Reshaping a minibinder for a bacterial nucleotidyltransferase

The target, a bacterial nucleotidyltransferase or possibly one domain of it: MKSDIAYALEKLKDAVERLKEGVAAAGSGLEKDGVIQRFEFSFELMWKAGKLILEDKGIIAANPKDVLKGMFRQGWLKNENGALDMLEDRNKMAHVYSRKAAEVIYVRIKESHADYIEQAYKSLNSAVKEDK

The starting design, a 63-residue minibinder: DDEIDDDEFFDVFFDFAQENDLFDDFDSDDLFAAVDAALPGLPPRARRVFDRYLRILEARRRQ

The two are predicted to dock like this:
Amino acid sequence: MKSDIAYALEKLKDAVERLKEGVAAAGSGLEKDGVIQRFEFSFELMWKAGKLILEDKGIIAANPKDVLKGMFRQGWLKNENGALDMLEDRNKMAHVYSRKAAEVIYVRIKESHADYIEQAYKSLNSAVKEDK
Amino acid sequence: DDEIDDDEFFDVFFDFAQENDLFDDFDSDDLFAAVDAALPGLPPRARRVFDRYLRILEARRRQ
Repeated sequence: MKSDIAYALEKLKDAVERLKEGVAAAGSGLEKDGVIQRFEFSFELMWKAGKLILEDKGIIAANPKDVLKGMFRQGWLKNENGALDMLEDRNKMAHVYSRKAAEVIYVRIKESHADYIEQAYKSLNSAVKEDK
Repeated sequence: DDEIDDDEFFDVFFDFAQENDLFDDFDSDDLFAAVDAALPGLPPRARRVFDRYLRILEARRRQ
């Protein structure tokens, strides 16, 4: 349990760094698709790490929406709507064939989501250290 | 396609990337090659997930 939380946070930290690098460097459509892929992966790591930490506190949530709400209730997320907006954008990527629609989501990743996930990492990391 | 729940879709995506250490390389043509090589060995639902994901990326590249 502790080791799986530490592993999850290490992976989330690495994913946030890669996501931020991609956002800073991407210019072409292919590079932007890569940033979207990094967001998808980083978002999965974020809520799954949150799920593990909630479980360690005796709080069970089975799906990402309930995990995000639980994370917000714990004070680990700066606002609930921002987390739910990310979940909505993640879901859209399973259905979006249009480059124009993907660009809209890319802009939200660059301007908001990447920073949100970075802050969520810092909050989760602090929450785990506080329990030591 | 069958209605694959969005949460399941991304679980399959996540598990594959983790198992194959593809976190850094998902934005290259190597993704197409890695997924194509793995498709015959994947369970049917996982295969449908990745087939759809590749079709989405291919469609966007053509625009």

The site on the target was mostly helical. It ran from L30 to K48, included P64, and continued from R90 through a short loop (V96 to S98) to A102. The binder met it with its first and third helices and the loop following the first. All structures here were computed, and calculation rather than experiment decided whether a change strengthened, weakened or maintained binding.

The first candidate combined F9->Q, F10->H and R60->Q. Binder F9 had rested on target A94, and F10 on E40, E44, R90, M93 and A94. Binder R60 had formed a salt bridge with target D33 and contacted the stretch from V96 to A102. The calculation strongly disfavored the set and gave no reliable pose. Losing hydrophobic surface and a charge pair together was a plausible cause.

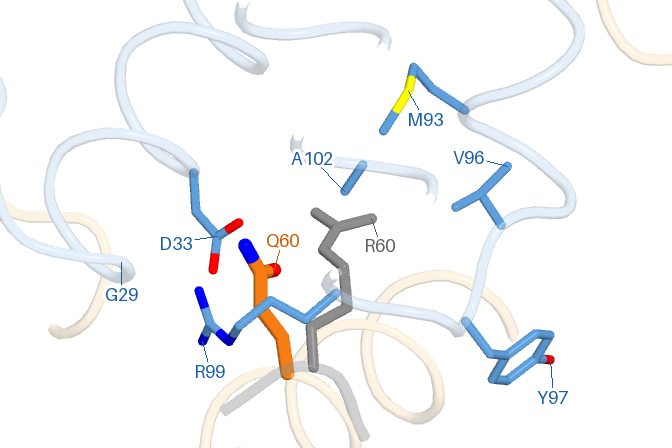
R60->Q overlaid on the earlier pose near target D33 and V96, with the old side chain gray, the new one orange and target residues blue. Only one of the repeated predictions is pictured each time, with dashes for its possible hydrogen bonds; a bond that most other predictions lack is treated as absent in the text.

Next came F9->Y, F23->S, D27->N and I56->V. Binder F9 had touched target A94, F23 had lain against F41, D27 had grazed Q37 and R38, and I56 had sat on A94 and Y97. These were predicted to be very harmful, leaving the binder's position uncertain. Serine and valine may have been too small to cover those hydrophobic patches.

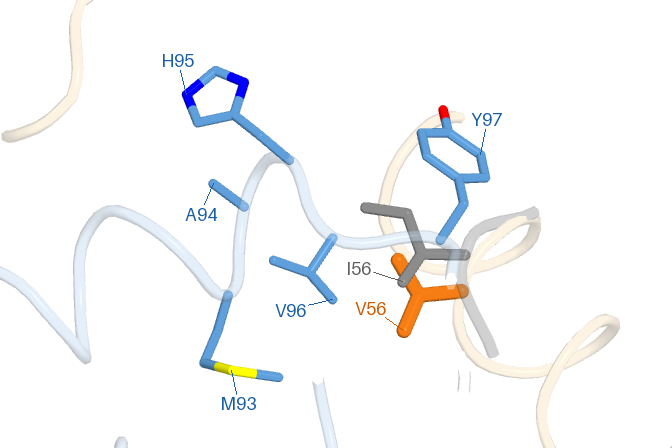
I56->V overlaid on the earlier pose beside target A94 and Y97.

F14->Y, F23->G, I56->G and L57->D followed. Binder F14 had lain across target E44, L45 and K48, F23 and I56 had covered F41 and Y97 respectively, and L57 had brushed Q37. The result was heavily disfavored, with no dependable complex. Glycine offers no side chain for packing, and at position 56 it probably also loosened the helix.

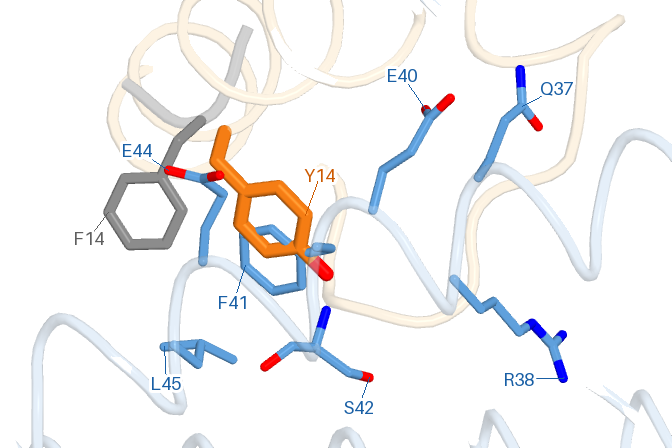
F14->Y overlaid on the earlier pose near target F41, E44 and L45.

Another candidate carried F10->W, F23->H and Y53->R. Besides the binder phenylalanines facing target M93 and F41, it replaced a tyrosine that had hydrogen-bonded to target Q37 and E40. Predicted binding fell sharply, and no clear pose emerged. Tryptophan might have crowded its site, or histidine been too polar for F41.

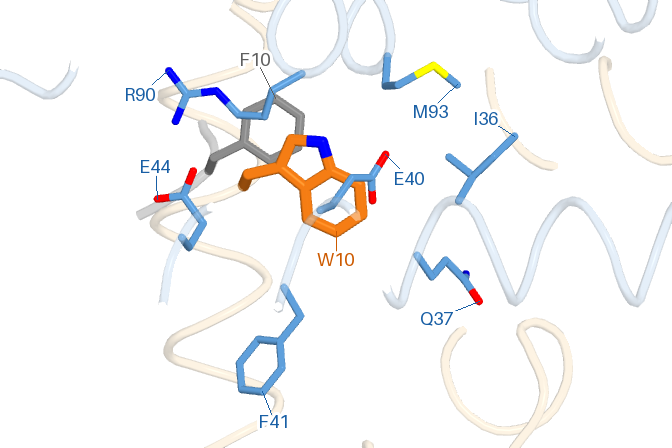
F10->W overlaid on the earlier pose among target E40, R90 and M93.

Then came D6->L, F23->Y, R60->H and Q63->D. Binder D6 had touched target N91 and hydrogen-bonded to H95, F23 had met F41, R60 had paired with D33, and Q63 had bonded to the backbone of Y97 and R99. The calculation strongly disfavored this group and could not place it with confidence. Stripping polar anchors from both ends of the binder may explain why.

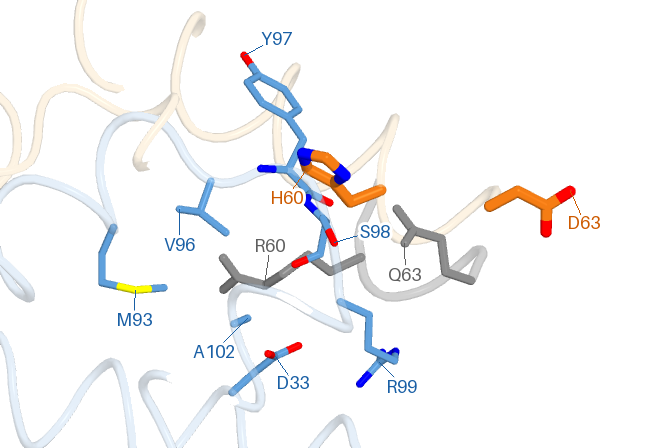
R60->H and Q63->D overlaid on the earlier pose near target D33, Y97 and R99.

The next substitutions were D21->G, F23->M, D25->A and Y53->R. Neither binder aspartate had held a steady contact, while F23 had touched target F41 and Y53 had bonded to Q37 and E40. Together they were predicted to be helpful, and all four passed into the new best design so far. Binder R53 formed a salt bridge with target E40, and M23 reached both F41 and L45. The binder backbone at L22 gained a hydrogen bond to target Q37, and at D24 and A25 to R38, while G21 stayed clear of the target. A better-seated loop and the new charge pair probably contributed, though neither was tested alone. Y53->R had already appeared in a disfavored set, so its companions evidently mattered.

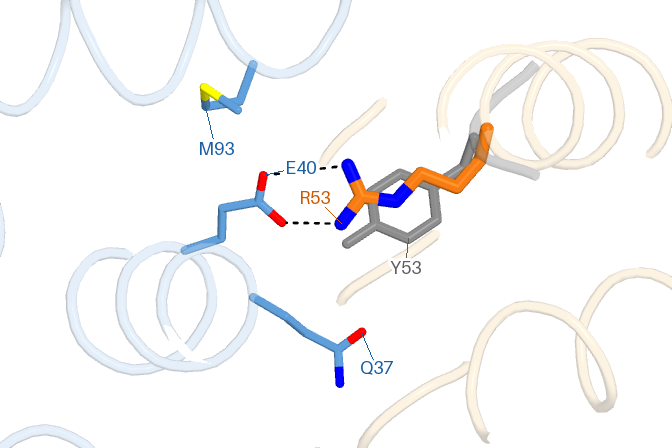
Y53->R beside target Q37, E40 and M93.

On this new background came V12->I, F14->H, F26->K and D27->N. Binder V12 had no lasting contact, F14 had covered target E44, L45 and K48, F26 had nestled among G22, A25, A26, E31 and R38, and D27 had touched L30. The calculation disfavored the candidate. Binder H14 still packed and even hydrogen-bonded to target K48, and N27 touched L30 and E31, but K26 only skimmed the surface. The missing ring at position 26 seemed the likeliest cost.

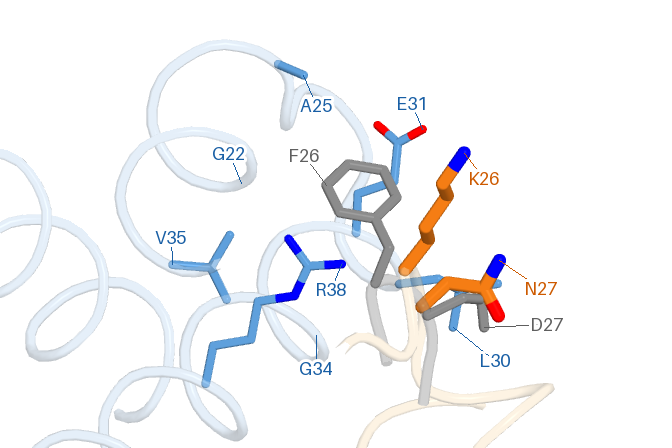
F26->K and D27->N near target L30, E31 and R38.

F10->P, F14->H and R61->A changed the binder residues lying on target M93, L45 and L30, respectively. They were predicted to do severe harm, and the pose was unresolved. Proline lacks the backbone hydrogen that a helix needs, so it may have distorted the first helix as well as removing a ring.

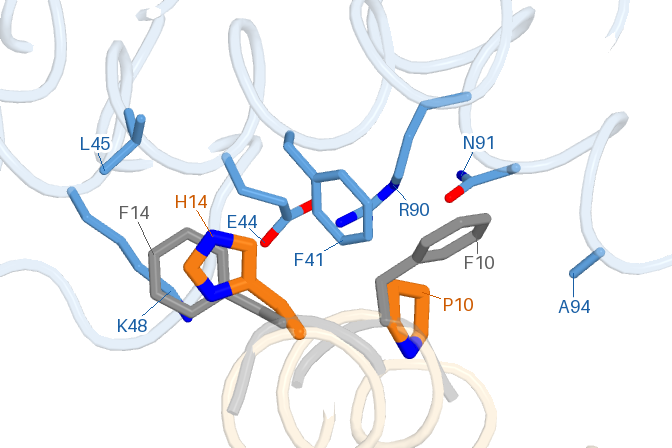
F10->P and F14->H overlaid on the earlier pose near target L45, R90 and A94.

The following candidate held F14->W, D27->T, L31->V and R60->L. The old binder residues had contacted target L45, L30, Q37 and D33, in that order, among other neighbors. This was predicted to be harmful. Binder W14 moved toward target Q37, E40 and F41, leaving L45 and K48. T27 made only glancing contact, and V31 stayed on target Q37. Binder L60 still packed against target S98, R99 and A102, but lost the bonds to D33 and V96, suggesting that bulk could do only part of arginine's job.

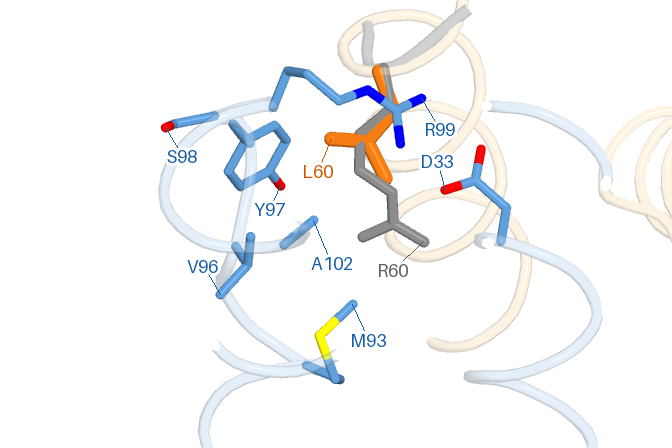
R60->L near target D33, V96 and R99.

D6->P, F10->P and F14->H all lay in the binder's first helix, where the old residues had met target H95, M93 and L45, respectively. The calculation came down heavily against them and found no trustworthy pose. Two prolines about a turn apart probably disrupted the helix.

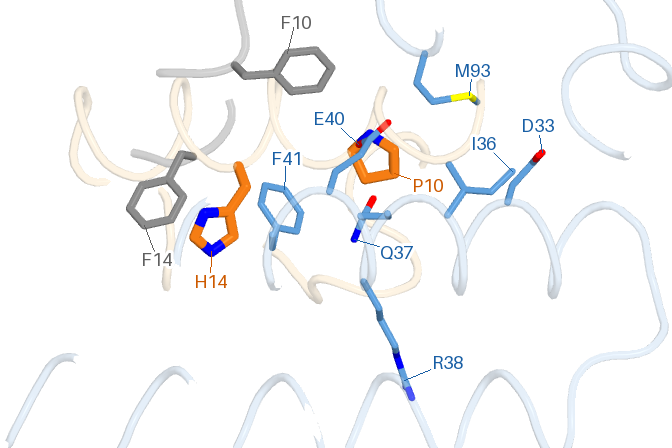
F10->P and F14->H overlaid on the earlier pose near target Q37, E40 and F41.

A related candidate combined D6->P and F10->P, at the binder's contacts with target H95 and M93, with F13->L, where the ring had only brushed target F41. It was strongly disfavored. None of the three new residues kept a steady contact, and binder D7 left target P64, consistent with that part of the helix pulling away.

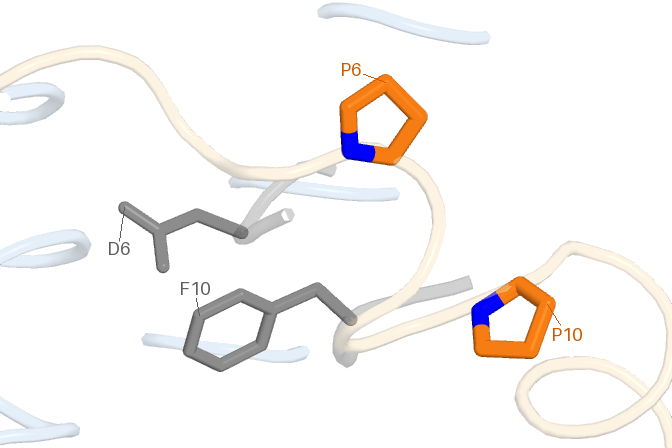
F10->P and D6->P, with the old binder overlaid on the new pose and no target residue near enough to draw.

Next were Q18->T, D27->E, R53->E and R55->Y. Binder Q18 had no regular partner, D27 had touched target L30, R53 had paired with E40, and R55 had grazed Y97. The predicted harm was large, with no convincing pose. Glutamate at position 53 would face target E40 with a like charge, a likely source of repulsion.

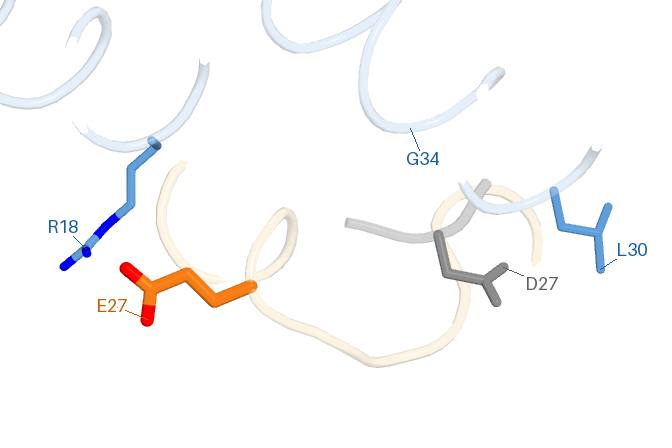
D27->E overlaid on the earlier pose near target R18, L30 and G34.

F10->P, Q18->E and R61->A replaced the binder ring on target M93, a glutamine without steady contact, and the arginine on target L30. The calculation disfavored them by a wide margin. The pose shifted: binder E18 gained a salt bridge with target K48, but P10 no longer reached E40 or M93, A61 made little contact, and D7 lost its salt bridge to R90. The new charge pair apparently could not repay those losses.

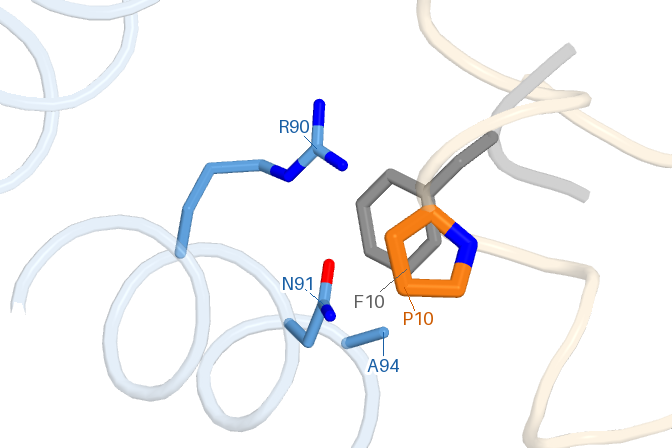
F10->P near target R90, N91 and A94, with the old binder overlaid on the new pose.

Then came M23->Q, F26->Y and L31->E. Binder M23 had covered target F41 and L45, F26 had sat between G22 and R38, and L31 had leaned on Q37. The trio was predicted to be very harmful, and its placement was uncertain. Each substitution added polarity, and glutamine seemed an especially poor match for target F41.

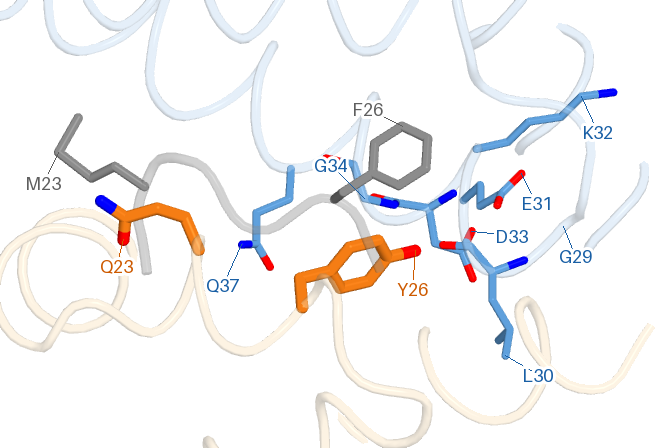
F26->Y and M23->Q overlaid on the earlier pose near target L30, E31 and Q37.

Another candidate joined D7->A, F26->L, R52->F and Q63->N. Binder D7 had touched target P64 and paired with R90, F26 had packed near R38, R52 had skimmed A94, H95 and Y97, and Q63 had bonded to the backbone of Y97 and R99. It was strongly disfavored and yielded no reliable structure for the complex. Removing a salt bridge while shortening two other contacting side chains could account for that.

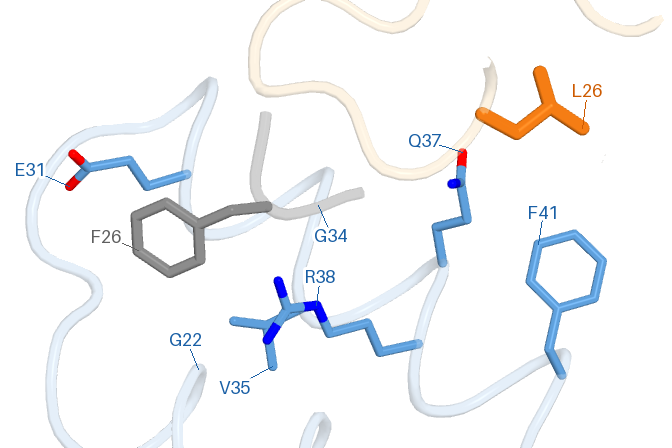
F26->L overlaid on the earlier pose near target G22, E31 and R38.

F9->Y, L31->T and D51->R came next. Binder F9 had rested on target A94 and L31 on Q37, while D51 had no steady partner. The calculation favored this candidate, which became the best design so far with all three substitutions. Binder Y9 stayed on target A94, and R51 made no lasting contact. Binder T31 and R53 both gained hydrogen bonds to target Q37, although L22 lost its backbone bond there. Threonine's hydroxyl plausibly suited the glutamine's amide, but its share of the gain was not isolated.

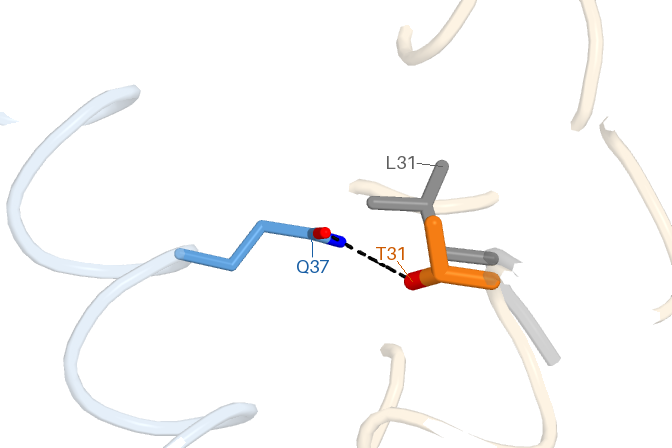
L31->T beside target Q37.

That design received D6->A, F13->W, L22->G and R60->A. Binder D6 had bonded to target H95, F13 now packed on Q37 and F41, L22 had brushed the same pair, and R60 had held D33 and the backbone of V96 and R99. Predicted binding dropped steeply. Binder A6 touched only target N91, W13 had no steady contact, and G22 and A60 hardly reached the target. Binder E3 picked up target H95, but this probably could not offset losses spread across the interface.

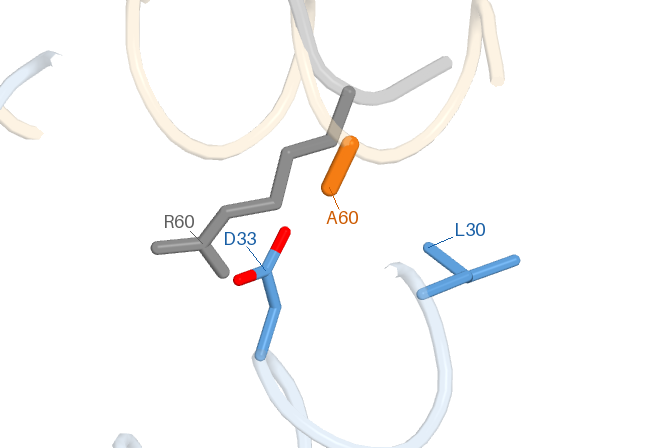
R60->A near target L30 and D33, with the old binder overlaid on the new pose.

F10->Y, F13->Y and R53->H altered the binder rings on target M93 and F41 and the arginine bonded to Q37 and E40. They were predicted to be very harmful. Binder Y10 gained hydrogen bonds to target E40 and the backbone of R90 and A94, and Y13 gained one to Q37. However, Y10 left target M93, binder F14 left F41, and H53 merely grazed Q37. The new bonds apparently did not replace the lost packing and salt bridge.

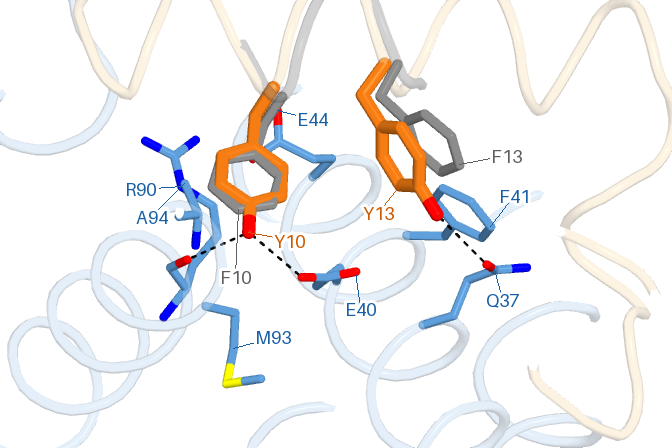
F10->Y and F13->Y among target Q37, E40, F41 and M93.

The best design overall carried F9->Y, D21->G, F23->M, D25->A, L31->T, D51->R and Y53->R. It was strongly favored over the start, with a confidently modelled interface.

Its sequence: DDEIDDDEYFDVFFDFAQENGLMDAFDSDDTFAAVDAALPGLPPRARRVFRRRLRILEARRRQ

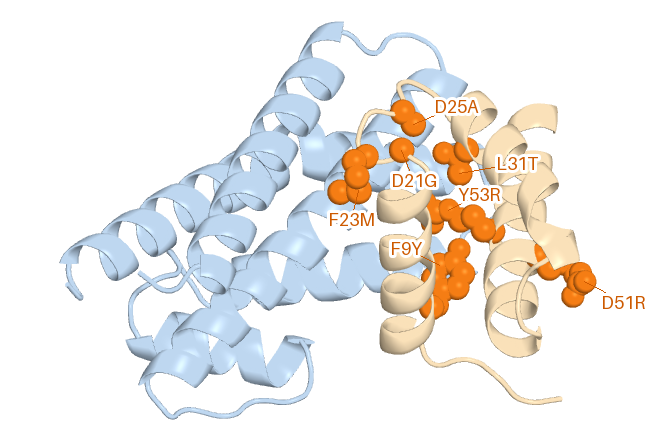
The whole final complex, with the target pale blue, the binder pale orange and side chains that differ from the start as orange spheres.

Because substitutions always came in groups, the lessons for single positions remain inferences. The predictions favor hydrophobic cover over two target patches: binder F10 and I56 around M93, A94 and Y97, and binder F13, F14 and M23 around F41 and L45, with F26 nearby on target E31. They also favor complementary charges, with binder R53 facing target E40, R60 facing D33, D7 facing R90, D11 facing K48 and D24 facing R18. Hydrogen bonds complete the fit, from binder T31 to target Q37, D6 to H95, the loop backbone to R38, and R60 and Q63 to the target backbone between V96 and R99. The predictions argue against prolines in the first helix, small or polar residues at binder position 23, an acid opposite target E40, and giving up F10 or R60, since every candidate that replaced either was disfavored.